Interviewer: The target is 5-hydroxyisourate hydrolase from a bilaterian, possibly a single domain: MSTFRLQQLKGHISPENKITTMASLESPLTTHVLNVAMGVPASNVTLRLYRQDPSSKTWQLLNTGITNADGRYPGLITKELFTAGVYKLHFETAQYWASLGDTSFYPYVEIVFTINDPGQKYHVPLLLSRFSYSTYRGS

The starting minibinder is: HLRRVFRGMLDFLREFQRDQAEQKARTEAKRAAAEAAGEEVEESADDFNEAEYQATLAQFKQMFLGEFQHGFGLSPARAERLWRRLERLLAQ

The two are predicted to dock like this:
């Protein structure tokens, strides 16, 4: 546990705000978008998280937002909603590149992955360039 | 600008290596526990796999080489030298 997390737990937040803040900011699933061409976090990237219905195979939208200045999106999903299943992260990467005056070969990027144990933490970052992307599973 | 791209990729790959080392340790602990109990190891898609790790690292290398060759106009040889420098830093 980082020193930052420890400091927040030591009561710099009121009890009511502390519980609400910790619950809304903690996510068992995280992502991080890096702009490789510039060596900076990719801020203001629109993303959407879906879970697949196992019977119909359709995608159910669970959350949407934009990456912050660090290229992250805190509170992507709550533990209550995070169940075993197939998930998809959709990133509007062409919009991101266009906002920088650039073009991208990919109109968007989707990362589809399976969660077997929702009690664990998962990190699914996106390393992004105009002509390629990469990801991995971390924690 | 070139140093920023190098440093950004270095930081990303350090995070990747830490995540992979943790996965490897969990996989090894699982196998050691099963062996000590006289049980068969239950394989999982989450288990560390050296071949998958190397394939993923090779993909990151190709992105790195592409950015320095096409973004900064470096020769393939110079981009490869930068990659070797990054590898040395990752080993620390």
């Amino acid at each position: 546990m980082s020193t930052f997390r420890l400091q927040q737990l030591k009561g710099h937040i009121s009890p009511e705000n502390k519980i609400t803040t910790m619950a809304s900011l903690e996510s068992p699933l995280t992502t991080h978008v890096l702009n490789v061409a510039m060596g900076v976090p990719a801020s203001n990237v629109t993303l959407r998280l879906y879970r697949q219905d196992p019977s119909s195979k359709t995608w159910q939208l669970l959350n949407t937002g934009i990456t912050n200045a660090d290229g992250r999106y805190p509170g992507l999903i709550t533990k209550e909603l995070f169940t075993a299943g197939v998930y998809k992260l959709h990133f509007e990467t062409a919009q991101y590149w266009a906002s920088l005056g650039d073009t991208s070969f990919y109109p968007y990027v989707e990362i589809v992955f399976t969660i077997n144990d929702p009690g664990q933490k998962y990190h699914v970052p996106l390393l992004l360039s105009r002509f390629s992307y990469s990801t991995y599973r971390g924690s | 600008h070139l140093r920023r791209v190098f440093r950004g990729m270095l930081d990303f790959l350090r995070e990747f290596q830490r995540d992979q080392a943790e996965q490897k340790a969990r996989t090894e602990a699982k196998r050691a526990a099963a062996e000590a109990a006289g049980e068969e190891v239950e394989e999982s898609a989450d288990d560390f796999n050296e071949a998958e790790y190397q394939a993923t690292l090779a993909q990151f290398k190709q992105m790195f080489l592409g950015e320095f060759q096409h973004g900064f106009g470096l020769s393939p040889a110079r981009a490869e030298r930068l990659w070797r420098r990054l590898e040395r830093l990752l080993a620390q």

How does it sit?

Designer: All structures and binding outcomes here are computational estimates, not measurements. On the binder's first helix, Phe12 rests against target Leu34, Pro125, Leu127 and Tyr136, while Phe16 and Asp19 also meet that tyrosine. From the second helix, Phe60 and Met63 share target Leu127. The binder's loop residue Asp46 forms a salt bridge with target Arg137.

Interviewer: What does changing the binder by Arg4Asn + Asp19Tyr + Phe60His + Glu67Asn do?

Designer: The variant is far inferior by the score, with no reliable pose. Asp19 and Phe60 both contact target Tyr136 beforehand, so disturbing that patch may contribute.

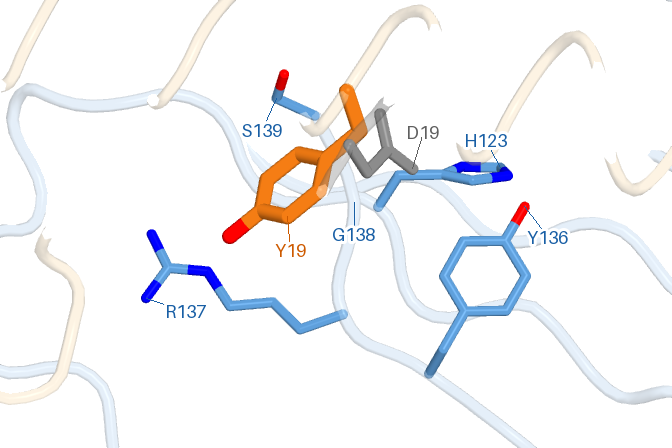
Asp19Tyr near target Tyr136 and Gly138, with the old side chain gray, the new orange and target residues blue. Dashes in these pictures mark polar contacts in a single prediction; the text counts only contacts that most of the models share.

Interviewer: And Glu22Arg + Asp46Leu?

Designer: It scores about level, so the start remains the incumbent. Arg22 still hydrogen-bonds to target Ser139, now through its backbone. Leu46 loses the salt bridge to target Arg137, but binder Asp47 takes it over, perhaps compensating.

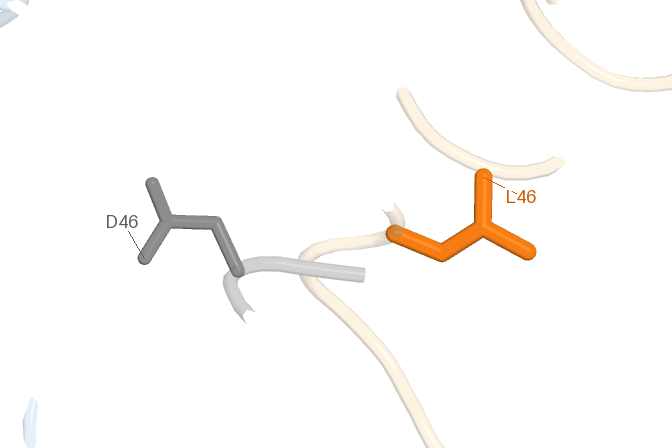
Asp46Leu, with the old binder overlaid on the new pose and no target residue nearby.

Interviewer: What about Gly8Leu + Asp19Trp + Met63His + Gly66Gln?

Designer: Superior by the score, it becomes the incumbent. Leu8, on the first helix, covers target Leu34, Val36, Gly39 and Val40, plausibly burying greasy surface that glycine leaves open. Trp19 trades a hydrogen bond to target Tyr136 for packing along Arg137 to Ser139. His63 hydrogen-bonds to target Ser129 and Ser134, while Gln66 grazes target Ser132. The credit cannot be divided.

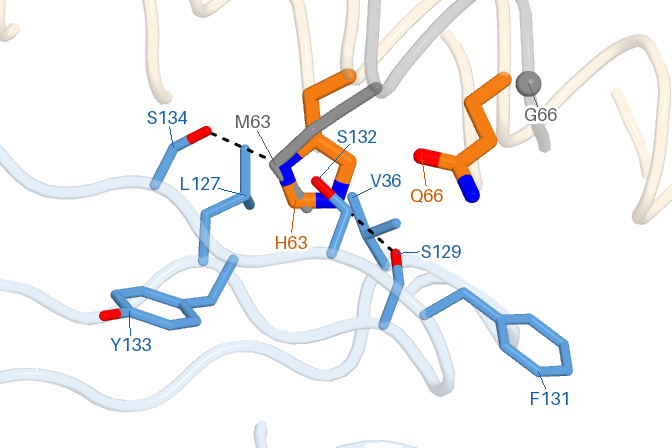
Met63His + Gly66Gln near target Ser129, Ser132 and Ser134.

Interviewer: How does Glu15Gly + Phe16Leu fare?

Designer: It is inferior to the incumbent. Leu16 still meets target Tyr136, and backbone hydrogen bonds to that tyrosine appear. The cost may be lost aromatic packing, or glycine loosening the first helix.

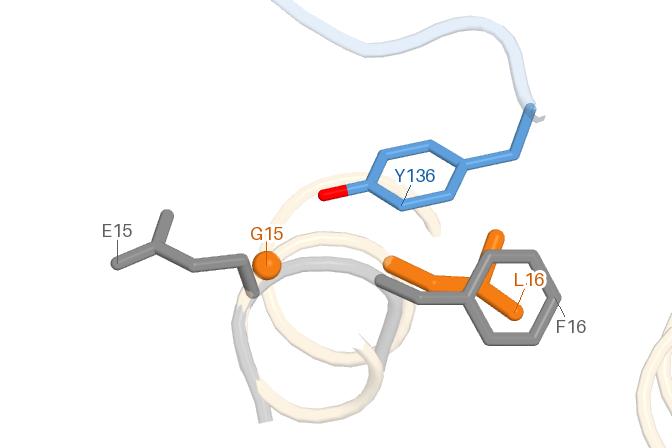
Glu15Gly + Phe16Leu beside target Tyr136.

Interviewer: And Phe12Leu + Phe16Leu + Glu22Pro + Glu67Asp?

Designer: Far inferior, and its placement is uncertain. Two rings that lie against target Tyr136 disappear, and proline may distort the first helix.

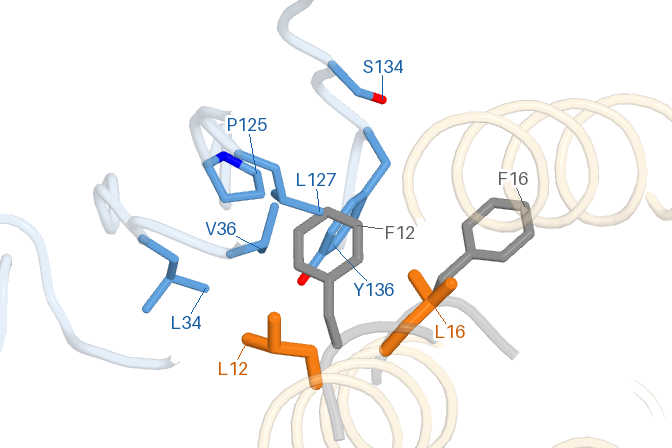
Phe12Leu + Phe16Leu near target Leu34, Leu127 and Tyr136.

Interviewer: What comes of Trp19Tyr + His63Phe?

Designer: By the score, it is inferior. Tyr19 hydrogen-bonds to target Arg137 but leaves Ser139. Phe63 adds packing against target Val36 while giving up histidine's two serine hydrogen bonds. Either change could be responsible.

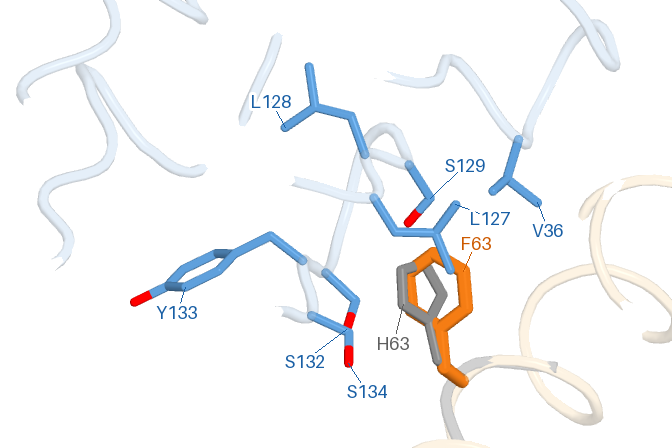
His63Phe among target Val36, Leu127, Ser129 and Ser134.

Interviewer: And Phe12Glu + Trp19Val + Gln66Ile + Glu67Tyr?

Designer: That is inferior by a wide margin, without a trustworthy pose. A carboxylate probably suits Phe12's hydrophobic site poorly, though three other changes accompany it.

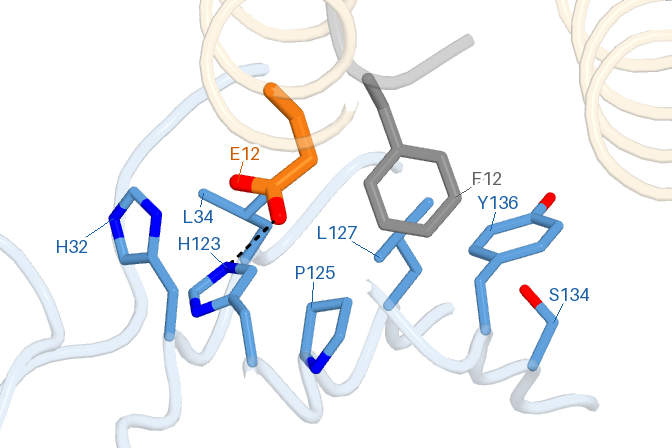
Phe12Glu near target Leu34, Pro125 and Leu127.

Interviewer: What about Phe12Met + His63Val?

Designer: The score puts it far below the incumbent, and no convincing complex emerges. Methionine lacks Phe12's flat ring, and valine is short for reaching target Leu127 and Tyr133, so hydrophobicity alone seems insufficient.

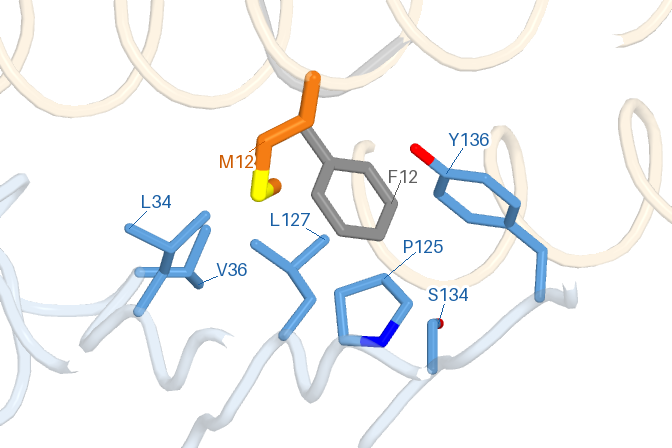
Phe12Met overlaid on the earlier pose, near target Leu34, Leu127 and Tyr136.

Interviewer: And Glu15Val + Phe16Val + Gln59His + Glu67Leu?

Designer: Greatly inferior, with its position unresolved. Glu15 and Gln59 only skim the target beforehand. Losing Phe16's ring or Glu67's hydrogen bond to target Ser129 may matter more, as may valine's low helix propensity.

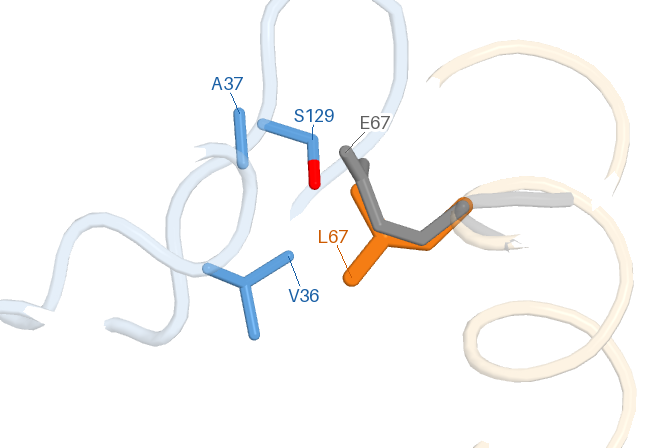
Glu67Leu overlaid on the earlier pose, near target Val36, Ala37 and Ser129.

Interviewer: How does Gln59Arg + His63Met fare?

Designer: It is far superior by the score and takes over as incumbent. Where Gln59 only brushes target Ser134, the longer arginine hydrogen-bonds to it and to the target's Thr135 backbone. The restored Met63 lies along target Leu127, Ser129 and Ser132 to Ser134, so histidine's hydrogen bonds appear dispensable. Binder Trp19 also gains target His123 and Tyr136. Neither change is isolated.

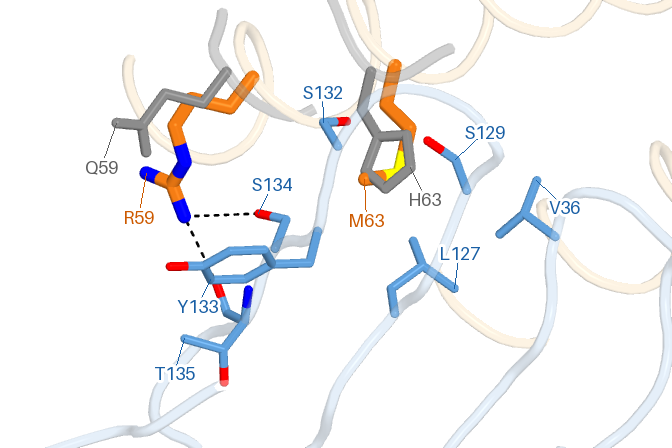
Gln59Arg + His63Met near target Leu127, Ser134 and Thr135.

Interviewer: And Leu8Ala + Glu15Asp + Phe16Glu + Glu67Ser?

Designer: This variant is far inferior and lacks a dependable pose. Alanine presumably cannot cover Leu8's hydrophobic patch, and glutamate puts charge where a ring meets target Tyr136.

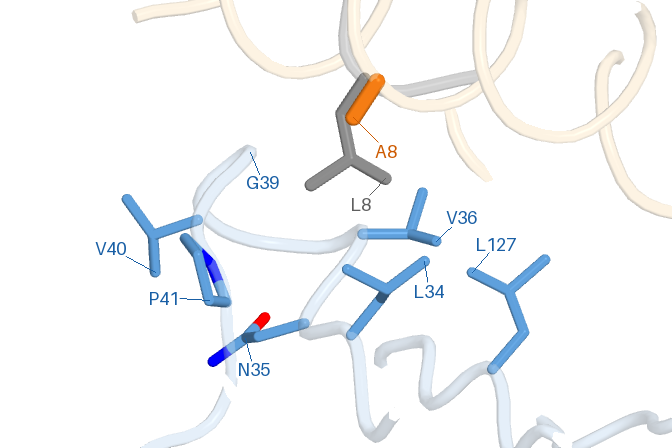
Leu8Ala overlaid on the earlier pose, near target Leu34, Val36 and Val40.

Interviewer: What about Trp19Asp + Leu74Val?

Designer: It scores as superior, and both changes carry forward. Asp19 recovers its hydrogen bond to target Tyr136, and binder Glu22 regains one to target Ser139. These may outweigh tryptophan's broader packing. Val74, in a loop, has no lasting target contact, but could contribute indirectly.

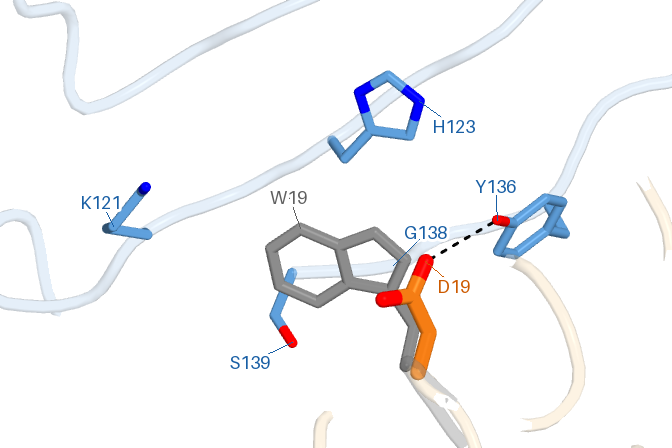
Trp19Asp near target His123, Tyr136 and Ser139.

Interviewer: And Arg4Tyr + Asp19Tyr?

Designer: Far inferior by the score. Tyr4 hardly reaches target Gly39, which Arg4 rests against. Tyr19 retains packing but loses the hydrogen bond to target Tyr136, and Glu22's bond to target Ser139 goes too, suggesting those polar links help this incumbent.

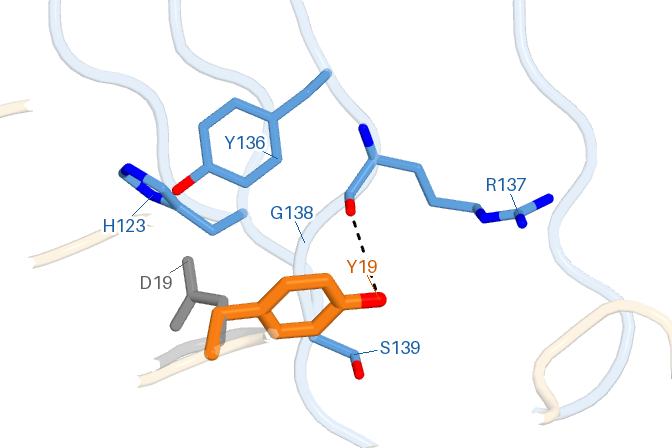
Asp19Tyr near target Tyr136, Gly138 and Ser139.

Interviewer: What does Arg4Tyr + Arg26Gln do?

Designer: It comes out inferior. Tyr4 keeps contact with target Gly39, and Gln26 removes a positive charge close to target Arg137, which ought to ease repulsion. The contacts do not explain this result.

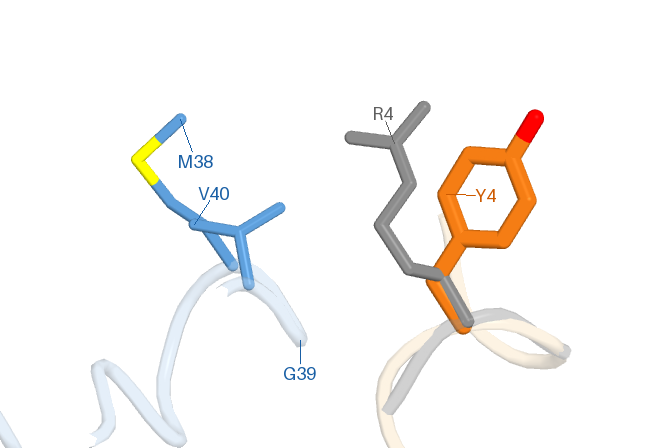
Arg4Tyr beside target Met38, Gly39 and Val40.

Interviewer: And Glu15Asn + Asp19Tyr + Arg59Leu + Phe60Tyr?

Designer: The incumbent is far superior, and the variant cannot be placed reliably. The first three changes replace hydrogen-bond partners of target His123, Tyr136 and Thr135 respectively, possibly removing too much polar anchoring.

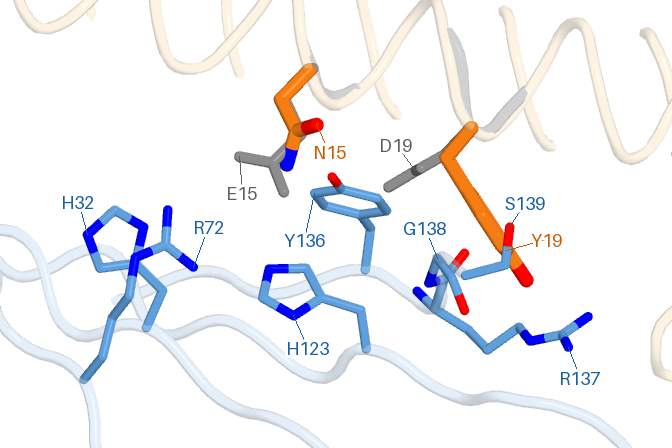
Glu15Asn + Asp19Tyr overlaid on the earlier pose, near target His123 and Tyr136.

Interviewer: How about Phe12Tyr + Asp19Pro + Asp46Ile + Phe60Tyr?

Designer: It is far inferior, and the pose shifts. Tyr12 keeps phenylalanine's partners, and Tyr60 gains hydrogen bonds while leaving target Tyr136. Pro19 and Ile46 disengage, forfeiting bonds to target Tyr136 and Arg137. Proline may also bend the first helix.

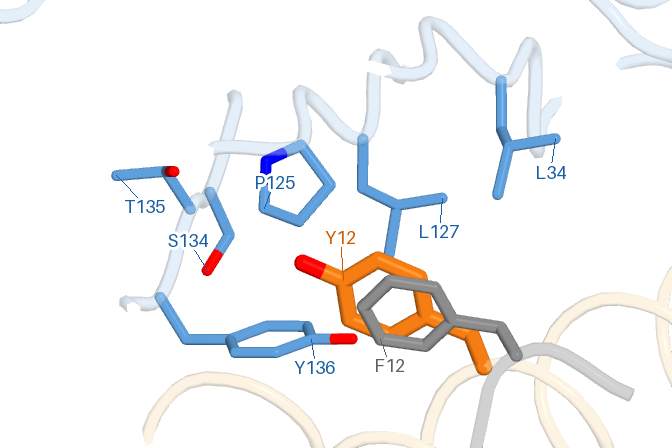
Phe12Tyr among target Leu34, Pro125, Leu127 and Tyr136.

Interviewer: And Asp46Glu + Asn49Asp + Phe60His + Arg85Glu?

Designer: Inferior by the score. Glu46 exchanges the salt bridge for hydrogen bonds to target Asn116, Tyr122 and Arg137. His60 bonds to target Ser134 but loses packing against Leu127 and Tyr136 there, plausibly a poor trade. Binder positions 49 and 85 stay off the interface.

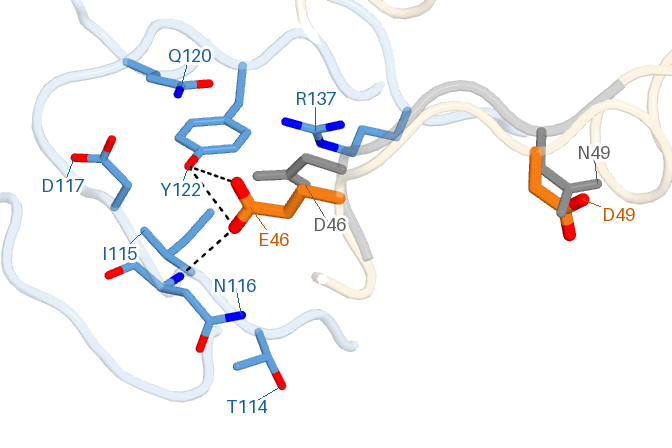
Asp46Glu + Asn49Asp near target Asn116, Tyr122 and Arg137.

Interviewer: What comes of Leu8Phe + Gln20Met?

Designer: It roughly ties, so the incumbent stays. Phe8 additionally reaches target Pro41 and Met20 settles against target Tyr136, but Phe12 loses target Pro125 and Glu22 its hydrogen bond. Gains and losses may cancel.

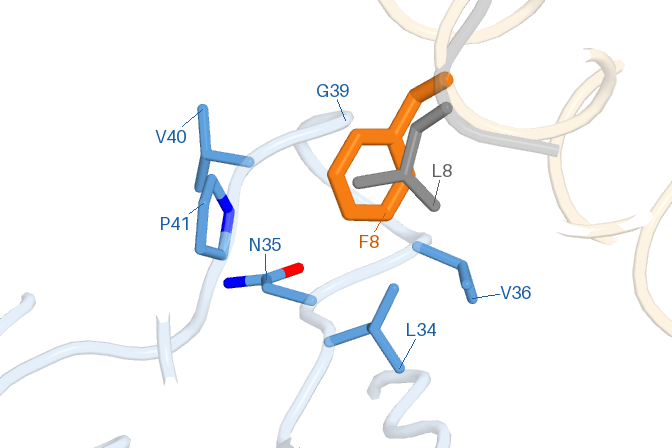
Leu8Phe near target Leu34, Val36, Val40 and Pro41.

Interviewer: Which design is best overall?

Designer: The one carrying Gly8Leu + Gln59Arg + Gly66Gln + Leu74Val, with Asp19 and Met63 restored. It is far superior to the start by the score, with a confidently predicted interface.

Its sequence is: HLRRVFRLMLDFLREFQRDQAEQKARTEAKRAAAEAAGEEVEESADDFNEAEYQATLARFKQMFLQEFQHGFGVSPARAERLWRRLERLLAQ

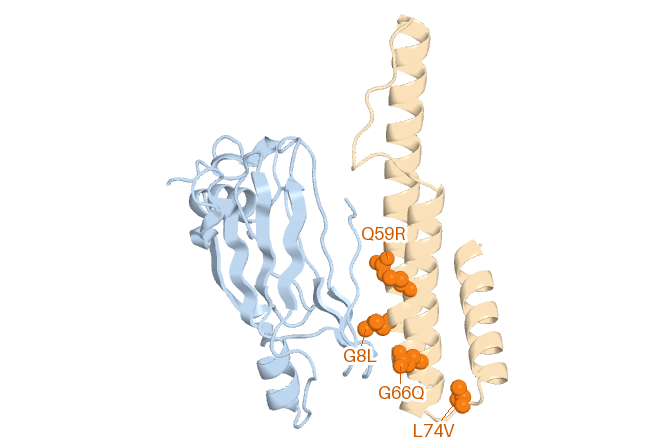
The final complex, with the target pale blue, the binder pale orange and side chains differing from the start as orange spheres.

Interviewer: What does this target want from a binder?

Designer: The predictions favor hydrophobic cover over target Leu34, Val36, Leu127 and Tyr136: leucine or perhaps phenylalanine at binder position 8, phenylalanines at 12, 16 and 60, and methionine at 63. Around that core they favor polar anchors, with Asp19 bonding to target Tyr136, Arg59 to the target's Thr135 backbone, and a loop aspartate pairing with target Arg137.

They disfavor variants that replace those three phenylalanines or Glu67, put tyrosine at binder position 4 or 19, or introduce proline or glycine into the first helix. Every variant combines changes, so each single-position preference remains an inference.